# Side-chain replacements in a nanobody against FlaF

The target was the flagellar protein FlaF from *Roseospira*.

Target sequence: MTPDDASRPTPPSTAEDDATALARVAVVLSSARESGDPVALDSALDLNLYLWVGIRTLVRRPDNALPPEVKDNLLHLSAYVARKCVHERATLDDADIGTLINANLQIAEGLLEGQLGAASAPV

Starting nanobody, numbered sequentially along the chain: QVQLQESGGGTVQPGGSLKLSCSAAPEPDSEILFMGWFRQAPGQEREFVAGIIFDGDITYYADSVKGRFTISRDNAMNAVYLQMNSVKAEDTAVYYCAALSLGPSGSLASLSLYWGQGTQVTVSS

Computed backbone of the complex, before any changes:
Amino acid sequence: MTPDDASRPTPPSTAEDDATALARVAVVLSSARESGDPVALDSALDLNLYLWVGIRTLVRRPDNALPPEVKDNLLHLSAYVARKCVHERATLDDADIGTLINANLQIAEGLLEGQLGAASAPV
Amino acid sequence: QVQLQESGGGTVQPGGSLKLSCSAAPEPDSEILFMGWFRQAPGQEREFVAGIIFDGDITYYADSVKGRFTISRDNAMNAVYLQMNSVKAEDTAVYYCAALSLGPSGSLASLSLYWGQGTQVTVSS
């Protein structure tokens, strides 16, 4: 592997793929909320849970290179998502759904800007 | 491709018990993160029944089965079990095993949900 630098793009397939997955689920959540269809919302909450199970697993891998504070924030968010999407699903309000959508979009933005990406290395 | 094999379906009397099993044959270099059970009765949409997240063995249940059904897994295996107790007529359905897999790339885009072929559970007096 060549040394990475701050100006060289992170390999686009991983960070872009992860950001795309997060953004796609945010859109599904938003569409379900706007529709008012409880079946669509249940499906969207399931998809979001699966996504954040994946995030939790990746962050907990021993070889994950993210800074410790970023890992802690992602684990906290994953616990929030599990609490809302599973334990508190029947009592979710519109603000809760908005928070789930925004969490996905904020993490997606961070991945595309390299703020959550792999450690950089000099060129 | 993850291959799922379900077993344990059959006929059971109301108030009785039945145990479903599902095993996943994982792909090389992939990881099963979650397994669970869904069911579909004739003329109804498929609904979630129970699931288990492998990292930490975190379980959750649909409200309709809480207290009656228990999901569990073998520590070393990609296999899950659904213990169905105090069964009711409304539990009659085809039960599908599902597995969430993270692909070898380790990217969230490689998350895939795989389904078994289903096993019939019939609760009849």
């Amino acid at each position: 592997m060549t040394p990475d630098d701050a100006s060289r793009p992170t390999p686009p397939s991983t960070a872009e793929d992860d950001a795309t997955a997060l953004a796609r689920v945010a859109v599904v959540l938003s569409s379900a909320r706007e529709s008012g269809d409880p079946v669509a919302l249940d499906s969207a909450l399931d998809l979001n849970l699966y996504l954040w199970v994946g995030i939790r697993t990746l962050v907990r891998r021993p070889d994950n290179a993210l800074p410790p504070e970023v890992k802690d924030n992602l684990l906290h968010l994953s616990a929030y998502v599990a609490r809302k999407c599973v334990h508190e699903r029947a009592t979710l309000d519109d603000a809760d759904i908005g928070t789930l959508i925004n969490a996905n979009l904020q993490i997606a933005e961070g991945l595309l800007e390299g703020q959550l990406g792999a450690a950089s290395a000099p060129v | 491709q993850v291959q799922l094999q379900e077993s344990g379906g059959g006929t059971v009397q109301p108030g009785g018990s039945l145990k479903l099993s599902c095993s996943a044959a994982p792909e090389p270099d992939s990881e099963i993160l979650f397994m669970g059970w869904f069911r579909q009765a004739p003329g109804q949409e498929r609904e979630f029944v129970a699931g288990i997240i492998f990292d930490g063995d975190i379980t959750y249940y649909a409200d309709s089965v809480k207290g009656r059904f228990t999901i569990s897994r073998d520590n070393a295996m990609n296999a899950v079990y659904l213990q169905m107790n105090s069964v009711k007529a409304e539990d009659t359905a085809v039960y599908y095993c599902a597995a969430l897999s993270l692909g070898p790339s380790g990217s969230l885009a490689s998350l895939s949900l795989y389904w078994g072929q289903g096993t019939q559970v019939t609760v009849s007096s």

All structures and binding outcomes described here were predicted by computer rather than measured.

## 1. I53E

The first candidate carried I53E in CDR2, where the binder's isoleucine packed against target Val53. Predicted binding was essentially unchanged, and the starting design was retained. Glu53 still lay against Val53 and added a salt bridge to target Arg56, but binder Asp55 lost its hold on that arginine. One acidic partner had apparently been traded for another.

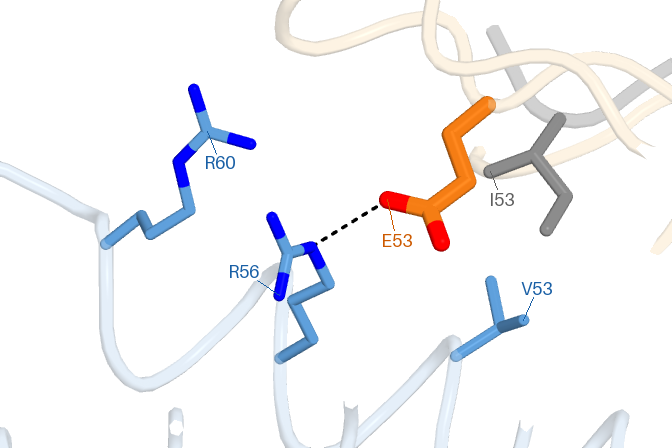
The I53E replacement near target Val53, Arg56 and Arg60, with the old side chain in gray, the new one in orange and target residues in blue. These views use one predicted model apiece and draw its polar contacts as dashes; the text counts only contacts that most of the models share.

## 2. D55E and L100M

D55E lengthened a CDR2 aspartate that formed salt bridges with target Arg56 and Arg60, while L100M replaced a CDR3 leucine resting on target Tyr50. The pair was predicted to diminish binding sharply and was dropped. No reliable bound arrangement emerged, so the new contacts were unknown, and neither replacement could be singled out.

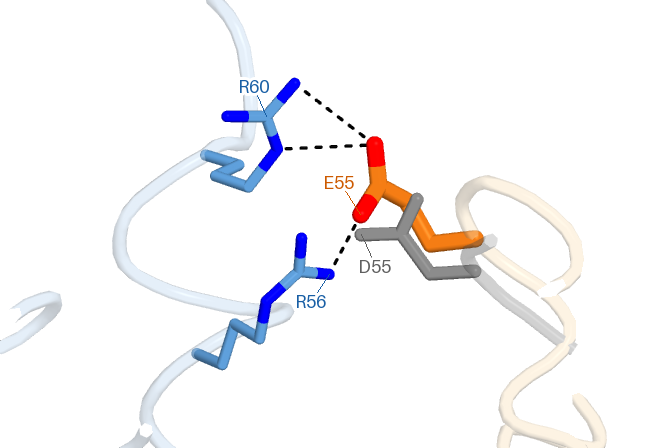
The D55E replacement beside target Arg56 and Arg60.

## 3. L113A

L113A shortened another CDR3 leucine that packed against target Tyr50. The modelled interaction stayed about as strong, and the starting design remained the best so far. Alanine still reached the tyrosine, suggesting that the rest of the leucine side chain contributed little.

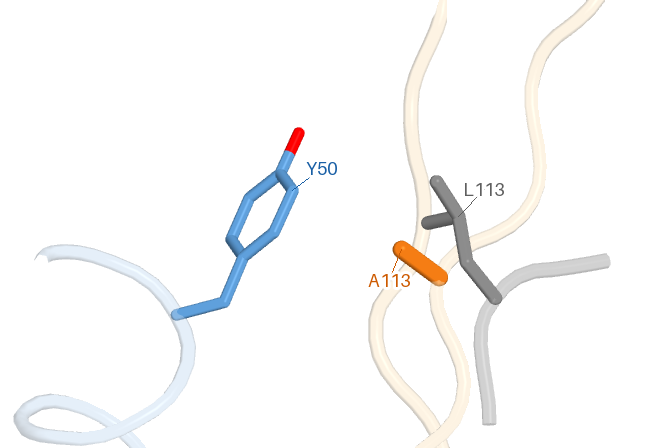
The L113A replacement beside target Tyr50.

## 4. Y60R

In CDR2, Y60R replaced a tyrosine that lay against target Leu49 and Val86. This candidate outperformed the starting design in silico by a wide margin and became the best design so far. The new arginine formed a salt bridge with target Asp46 and packed against target Arg89, despite their like charges. Binder Ile53 now reached target Leu49, and binder Leu102 added contacts with target Thr57 and Arg61. Pairing with the previously unused aspartate probably outweighed any repulsion.

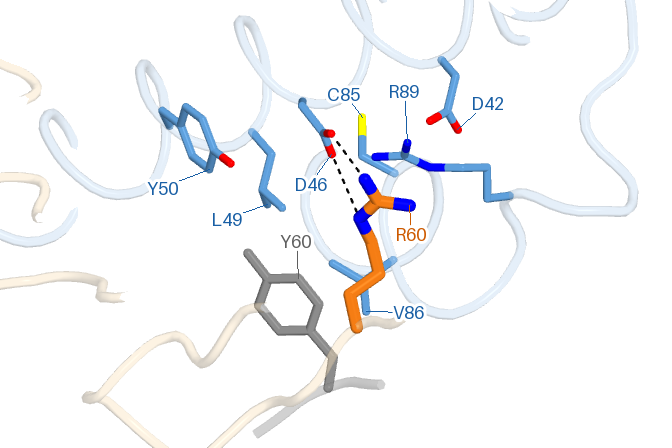
The Y60R replacement among target Asp42, Asp46, Leu49, Val86 and Arg89.

## 5. S101A

S101A removed the hydroxyl from a CDR3 serine that had no persistent contact with FlaF. The modelled interaction became much weaker, and the serine was kept. The candidate could not be placed reliably on the target. Interface contacts did not explain the loss, although the hydroxyl may have helped to hold the loop in shape.

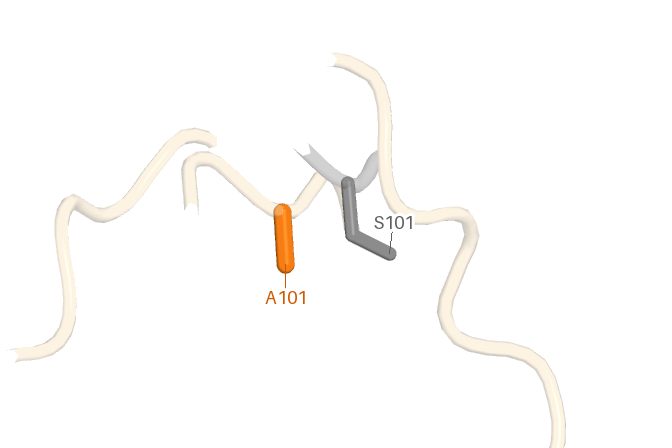
The S101A replacement, with no target residue near enough to be drawn.

## 6. S30F and R60Y

S30F enlarged a CDR1 serine with no lasting target contact, and R60Y restored tyrosine in place of the arginine paired with target Asp46. The candidate underperformed badly in silico and was set aside. Phe30 found no partner, Tyr60 only grazed target Val86, and the packing gained by binder Ile53 and Leu102 in candidate 4 disappeared. Loss of the salt bridge was a likely cause, given that earlier result, though Phe30 may have contributed.

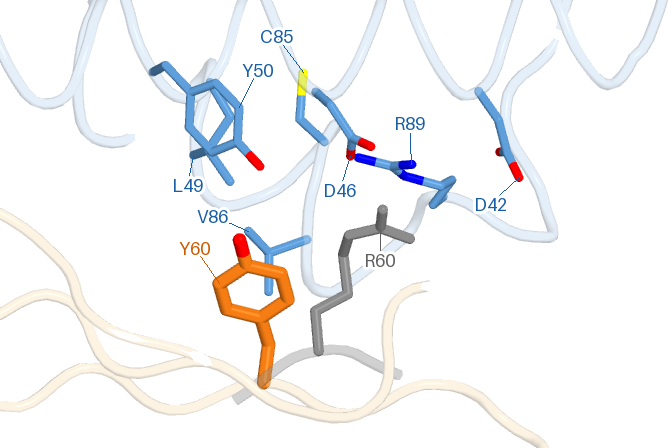
The R60Y replacement among target Asp42, Asp46, Leu49, Val86 and Arg89.

## 7. I58W and S107H

I58W enlarged a CDR2 residue that brushed target Val86 and His87. In CDR3, S107H replaced a serine that packed against target Thr14 and hydrogen-bonded to Asp18. Together they were predicted to diminish binding, and neither was kept. Trp58 spread over target Arg56, Ala82, Val86 and His87, but His107 made only glancing contacts, and the backbone of binder Pro104 and Ser105 released target Arg61. The added packing apparently failed to offset the lost hydrogen bonds.

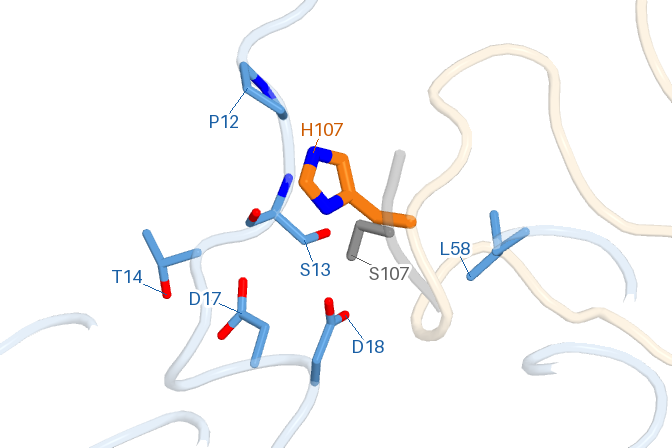
The S107H replacement near target Thr14, Asp17, Asp18 and Leu58.

## 8. L102Y and G106N

Within CDR3, L102Y replaced a leucine lying on target Thr57, Leu58 and Arg61, and G106N added a side chain where glycine skimmed target Thr14, Asp18 and Leu58. Predicted binding fell steeply, so both were discarded. Tyr102 hydrogen-bonded to the backbone of target Gly54, and Asn106 to target Arg61. However, binder residues 103 to 105 lost their backbone hydrogen bonds to that arginine, suggesting that one or both larger residues had displaced the loop.

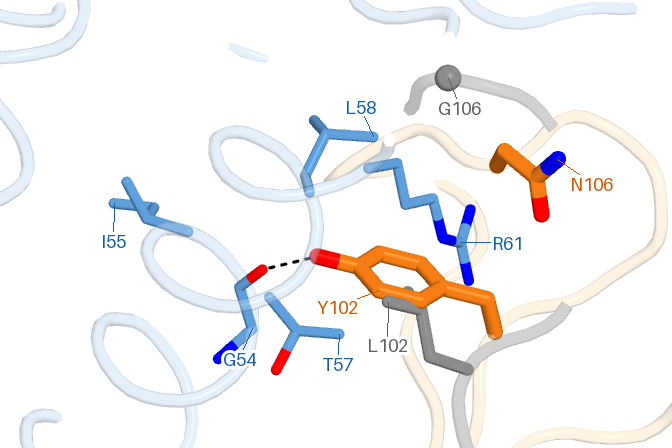
The L102Y and G106N replacements near target Gly54, Thr57, Leu58 and Arg61.

## 9. I53E and L113A

I53E and L113A were now combined in the design carrying Y60R, where binder Ile53 packed against target Leu49 and Val53 and Leu113 had no stable contact. The combination was predicted to boost binding and became the best design so far. Glu53 paired with target Arg56 as binder Asp55 gave up its salt bridges, while binder Phe34 and Ile58 settled against target Leu49. Ala113 remained without a partner. Each replacement had been neutral in the starting design, so their benefit seemed to depend on each other or on Y60R.

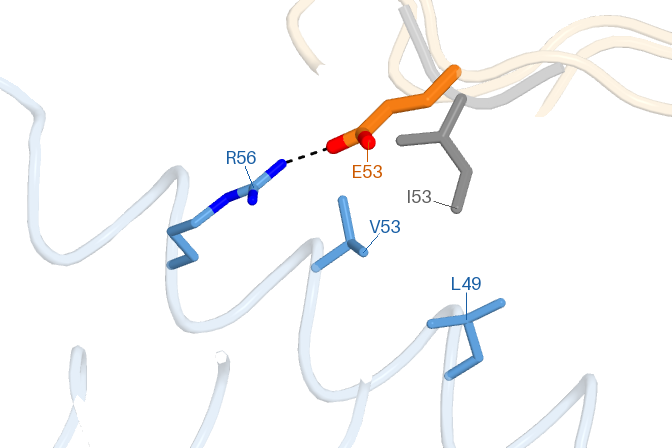
The I53E replacement near target Leu49, Val53 and Arg56.

## 10. E53D and G103R

E53D shortened the glutamate paired with target Arg56, and G103R replaced a CDR3 glycine whose backbone hydrogen-bonded to target Arg61. The modelled interaction weakened greatly, and the candidate was rejected. Both contacts survived, but binder Ser105 and Ser107 lost hydrogen bonds to target Arg61 and Asp18, respectively. Removing the flexible glycine may have strained the loop, although the shorter acid could also have mattered.

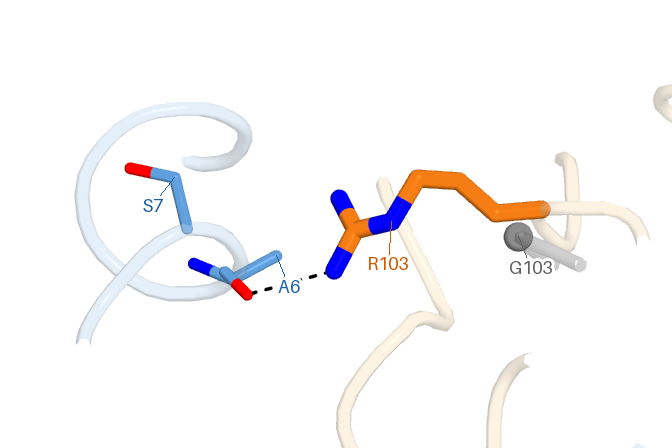
The G103R replacement near target Ala6 and Ser7.

## 11. G106R

G106R placed a long, charged side chain at the CDR3 glycine that lightly touched target Thr14, Asp18 and Leu58. It underperformed the best design so far in silico and was not retained. Arg106 packed against target Asp63 and hydrogen-bonded to its backbone, so the contacts alone did not account for the decline. This part of the loop may favor the backbone freedom of glycine.

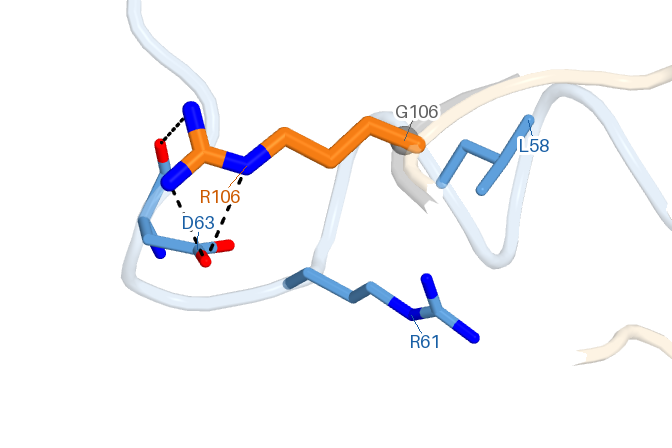
The G106R replacement near target Leu58, Arg61 and Asp63.

## 12. S30L

S30L introduced a hydrophobic side chain at the CDR1 serine that made no sustained contact with FlaF. Predicted binding hardly moved, and the serine stayed. Leucine likewise engaged nothing on the target, consistent with a position outside the interface.

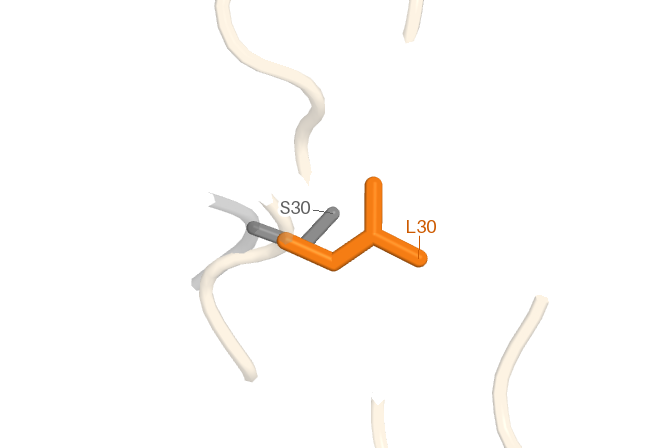
The S30L replacement, with no target residue close enough to appear.

## 13. L33F and F54W

L33F replaced a CDR1 leucine packed against target Val53 and Thr57, while F54W enlarged a CDR2 residue with no regular target contact. The modelled interaction grew stronger, making this the best design so far. Phe33 also covered target Gly54, whose lack of a side chain probably left room for a flat ring on the helix. Binder Glu53 gained a salt bridge to target Arg60, and binder Asp57 one to target Arg56, though some packing on target Leu49 was lost. Trp54 made no steady contact, but an indirect contribution could not be excluded.

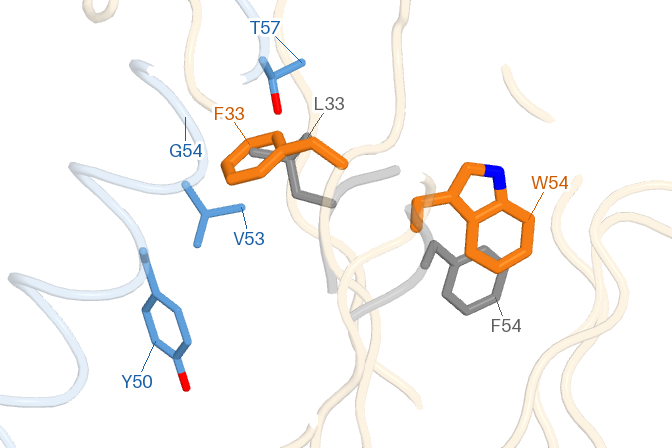
The L33F and F54W replacements, shown with target Tyr50, Val53, Gly54 and Thr57.

## 14. F33L and R60Y

F33L removed the ring covering target Val53, Gly54 and Thr57, and R60Y removed the arginine that by now bridged target Asp42 and Asp46. These reversions were predicted to diminish binding severely and were not adopted. No dependable complex was obtained. The result agreed with the earlier preference for arginine at binder position 60, without revealing the separate value of Phe33.

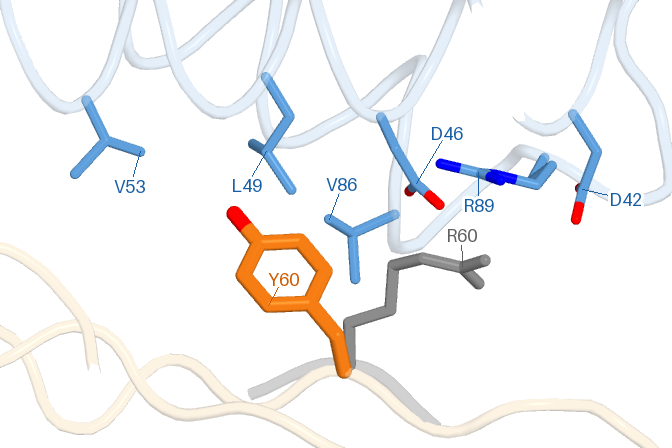
The R60Y replacement, with the candidate laid onto the earlier design's pose, near target Asp42, Asp46, Leu49 and Arg89.

## 15. E31D

E31D shortened the CDR1 glutamate that formed a salt bridge with target Arg61. The candidate underperformed in silico, and glutamate was retained. Asp31 preserved the bridge, and the backbone of binder Leu102 even gained a hydrogen bond to the same arginine. The contacts thus offered no clear explanation, although the longer acid may have reached its partner with less strain.

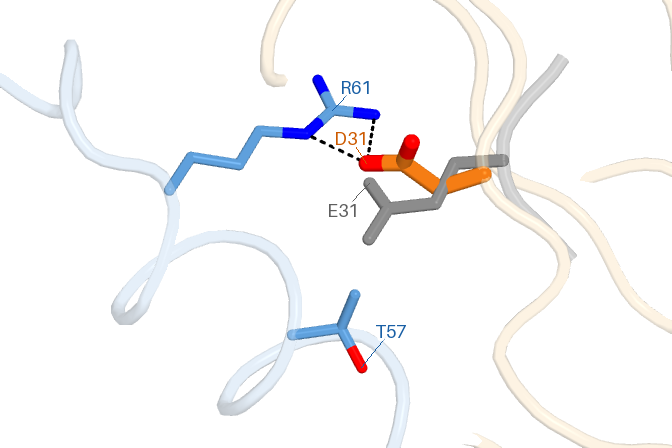
The E31D replacement beside target Thr57 and Arg61.

## 16. F34N and L102M

F34N exchanged a CDR1 ring packed against target Tyr50 for a small polar group, and L102M altered the leucine lying on target Gly54, Thr57 and Leu58. A much weaker interaction was modelled, and both replacements were abandoned. The binding arrangement was too uncertain to interpret. Losing aromatic packing on Tyr50 was a plausible cause, but methionine was not tested separately.

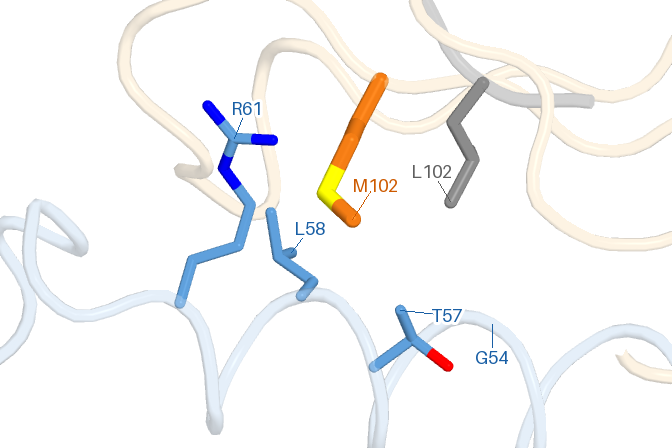
The L102M replacement near target Gly54, Thr57, Leu58 and Arg61.

## 17. L102W and S105Q

L102W enlarged the same leucine on target Gly54, Thr57 and Leu58, while S105Q lengthened a CDR3 serine that grazed target Thr14 and Arg61. This candidate fell far behind in silico and was not carried forward. Trp102 kept the packing and hydrogen-bonded to the Gly54 backbone, and Gln105 only brushed Arg61. Binder Ser107 lost its hydrogen bond to target Asp18, and binder Glu53 its bridge to target Arg60. As in candidate 8, a large ring at position 102 may have shifted the loop, though it again had an accompanying replacement.

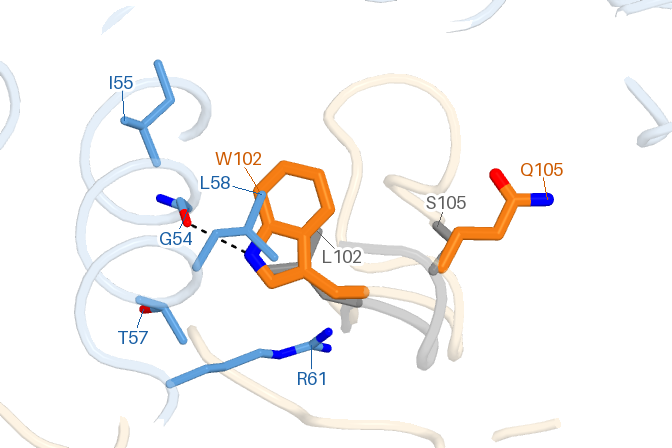
The L102W and S105Q replacements near target Gly54, Thr57, Leu58 and Arg61.

## 18. L100I and S105R

L100I moved the branch point of the leucine on target Tyr50, and S105R put a positive charge at the serine skimming target Thr14 and Arg61. Predicted binding was greatly diminished, and neither was kept. Ile100 still met Tyr50, whereas Arg105 scarcely reached target Asp17. Binder Gly103 lost its backbone hydrogen bond to target Arg61, and binder Leu102 and Leu108 each shed some packing. Either replacement could have unseated CDR3.

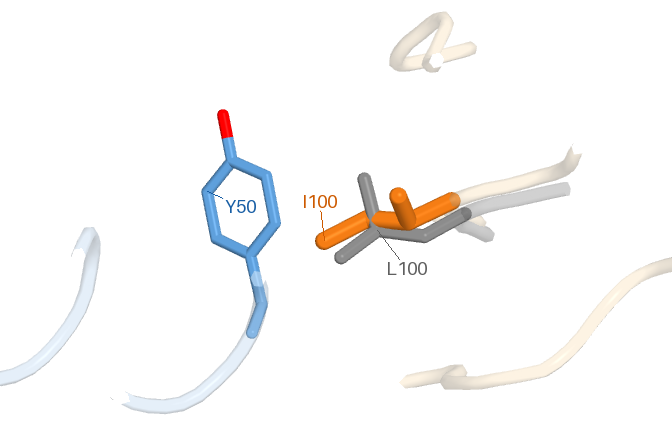
The L100I replacement beside target Tyr50.

## What the predictions favor against FlaF

Candidate 13 was the best design overall, carrying L33F, I53E, F54W, Y60R and L113A. Its interface was modelled with confidence, and its predicted binding was far stronger than that of the starting nanobody.

Final sequence: QVQLQESGGGTVQPGGSLKLSCSAAPEPDSEIFFMGWFRQAPGQEREFVAGIEWDGDITRYADSVKGRFTISRDNAMNAVYLQMNSVKAEDTAVYYCAALSLGPSGSLASLSAYWGQGTQVTVSS

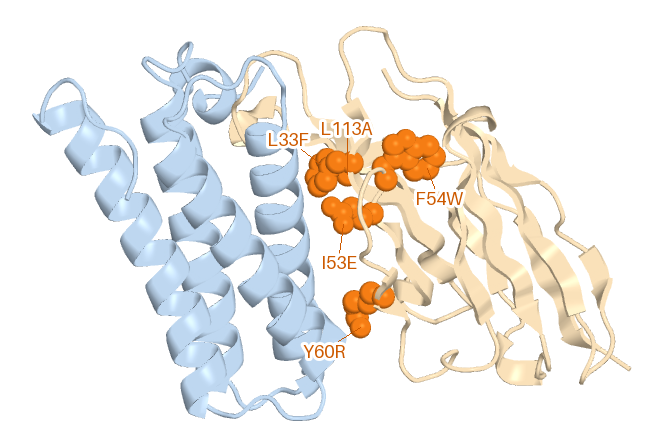
The final complex, with the target in pale blue, the binder in pale orange and side chains that differ from the start as orange spheres.

The predictions favored a hydrophobic center flanked by complementary charges. Binder Phe33, Phe34, Leu100, Leu102 and Leu108 covered the target helix from Tyr50 to Leu58, with aromatic rings from CDR1 and leucines from CDR3. Arginine at binder position 60, facing target Asp42 and Asp46, gave the clearest individual gain. Acidic binder residues met the target's arginines, with Glu53 and Asp57 at Arg56, Glu53 also at Arg60, and glutamate preferred to aspartate at position 31 opposite Arg61.

The predictions also favored preserving the shape of CDR3, where Gly103 hydrogen-bonded to target Arg61, and Ser107 and the Leu108 backbone to target Asp18. They argued against removing the Ser101 hydroxyl or placing arginine at position 106. Larger residues at binder positions 102, 103, 105 and 107 were also disfavored, although only in paired replacements. Leucine at position 30 and alanine at 113 were tolerated. New contacts were not sufficient for stronger predicted binding, particularly when they came at the expense of the loop's existing hydrogen bonds.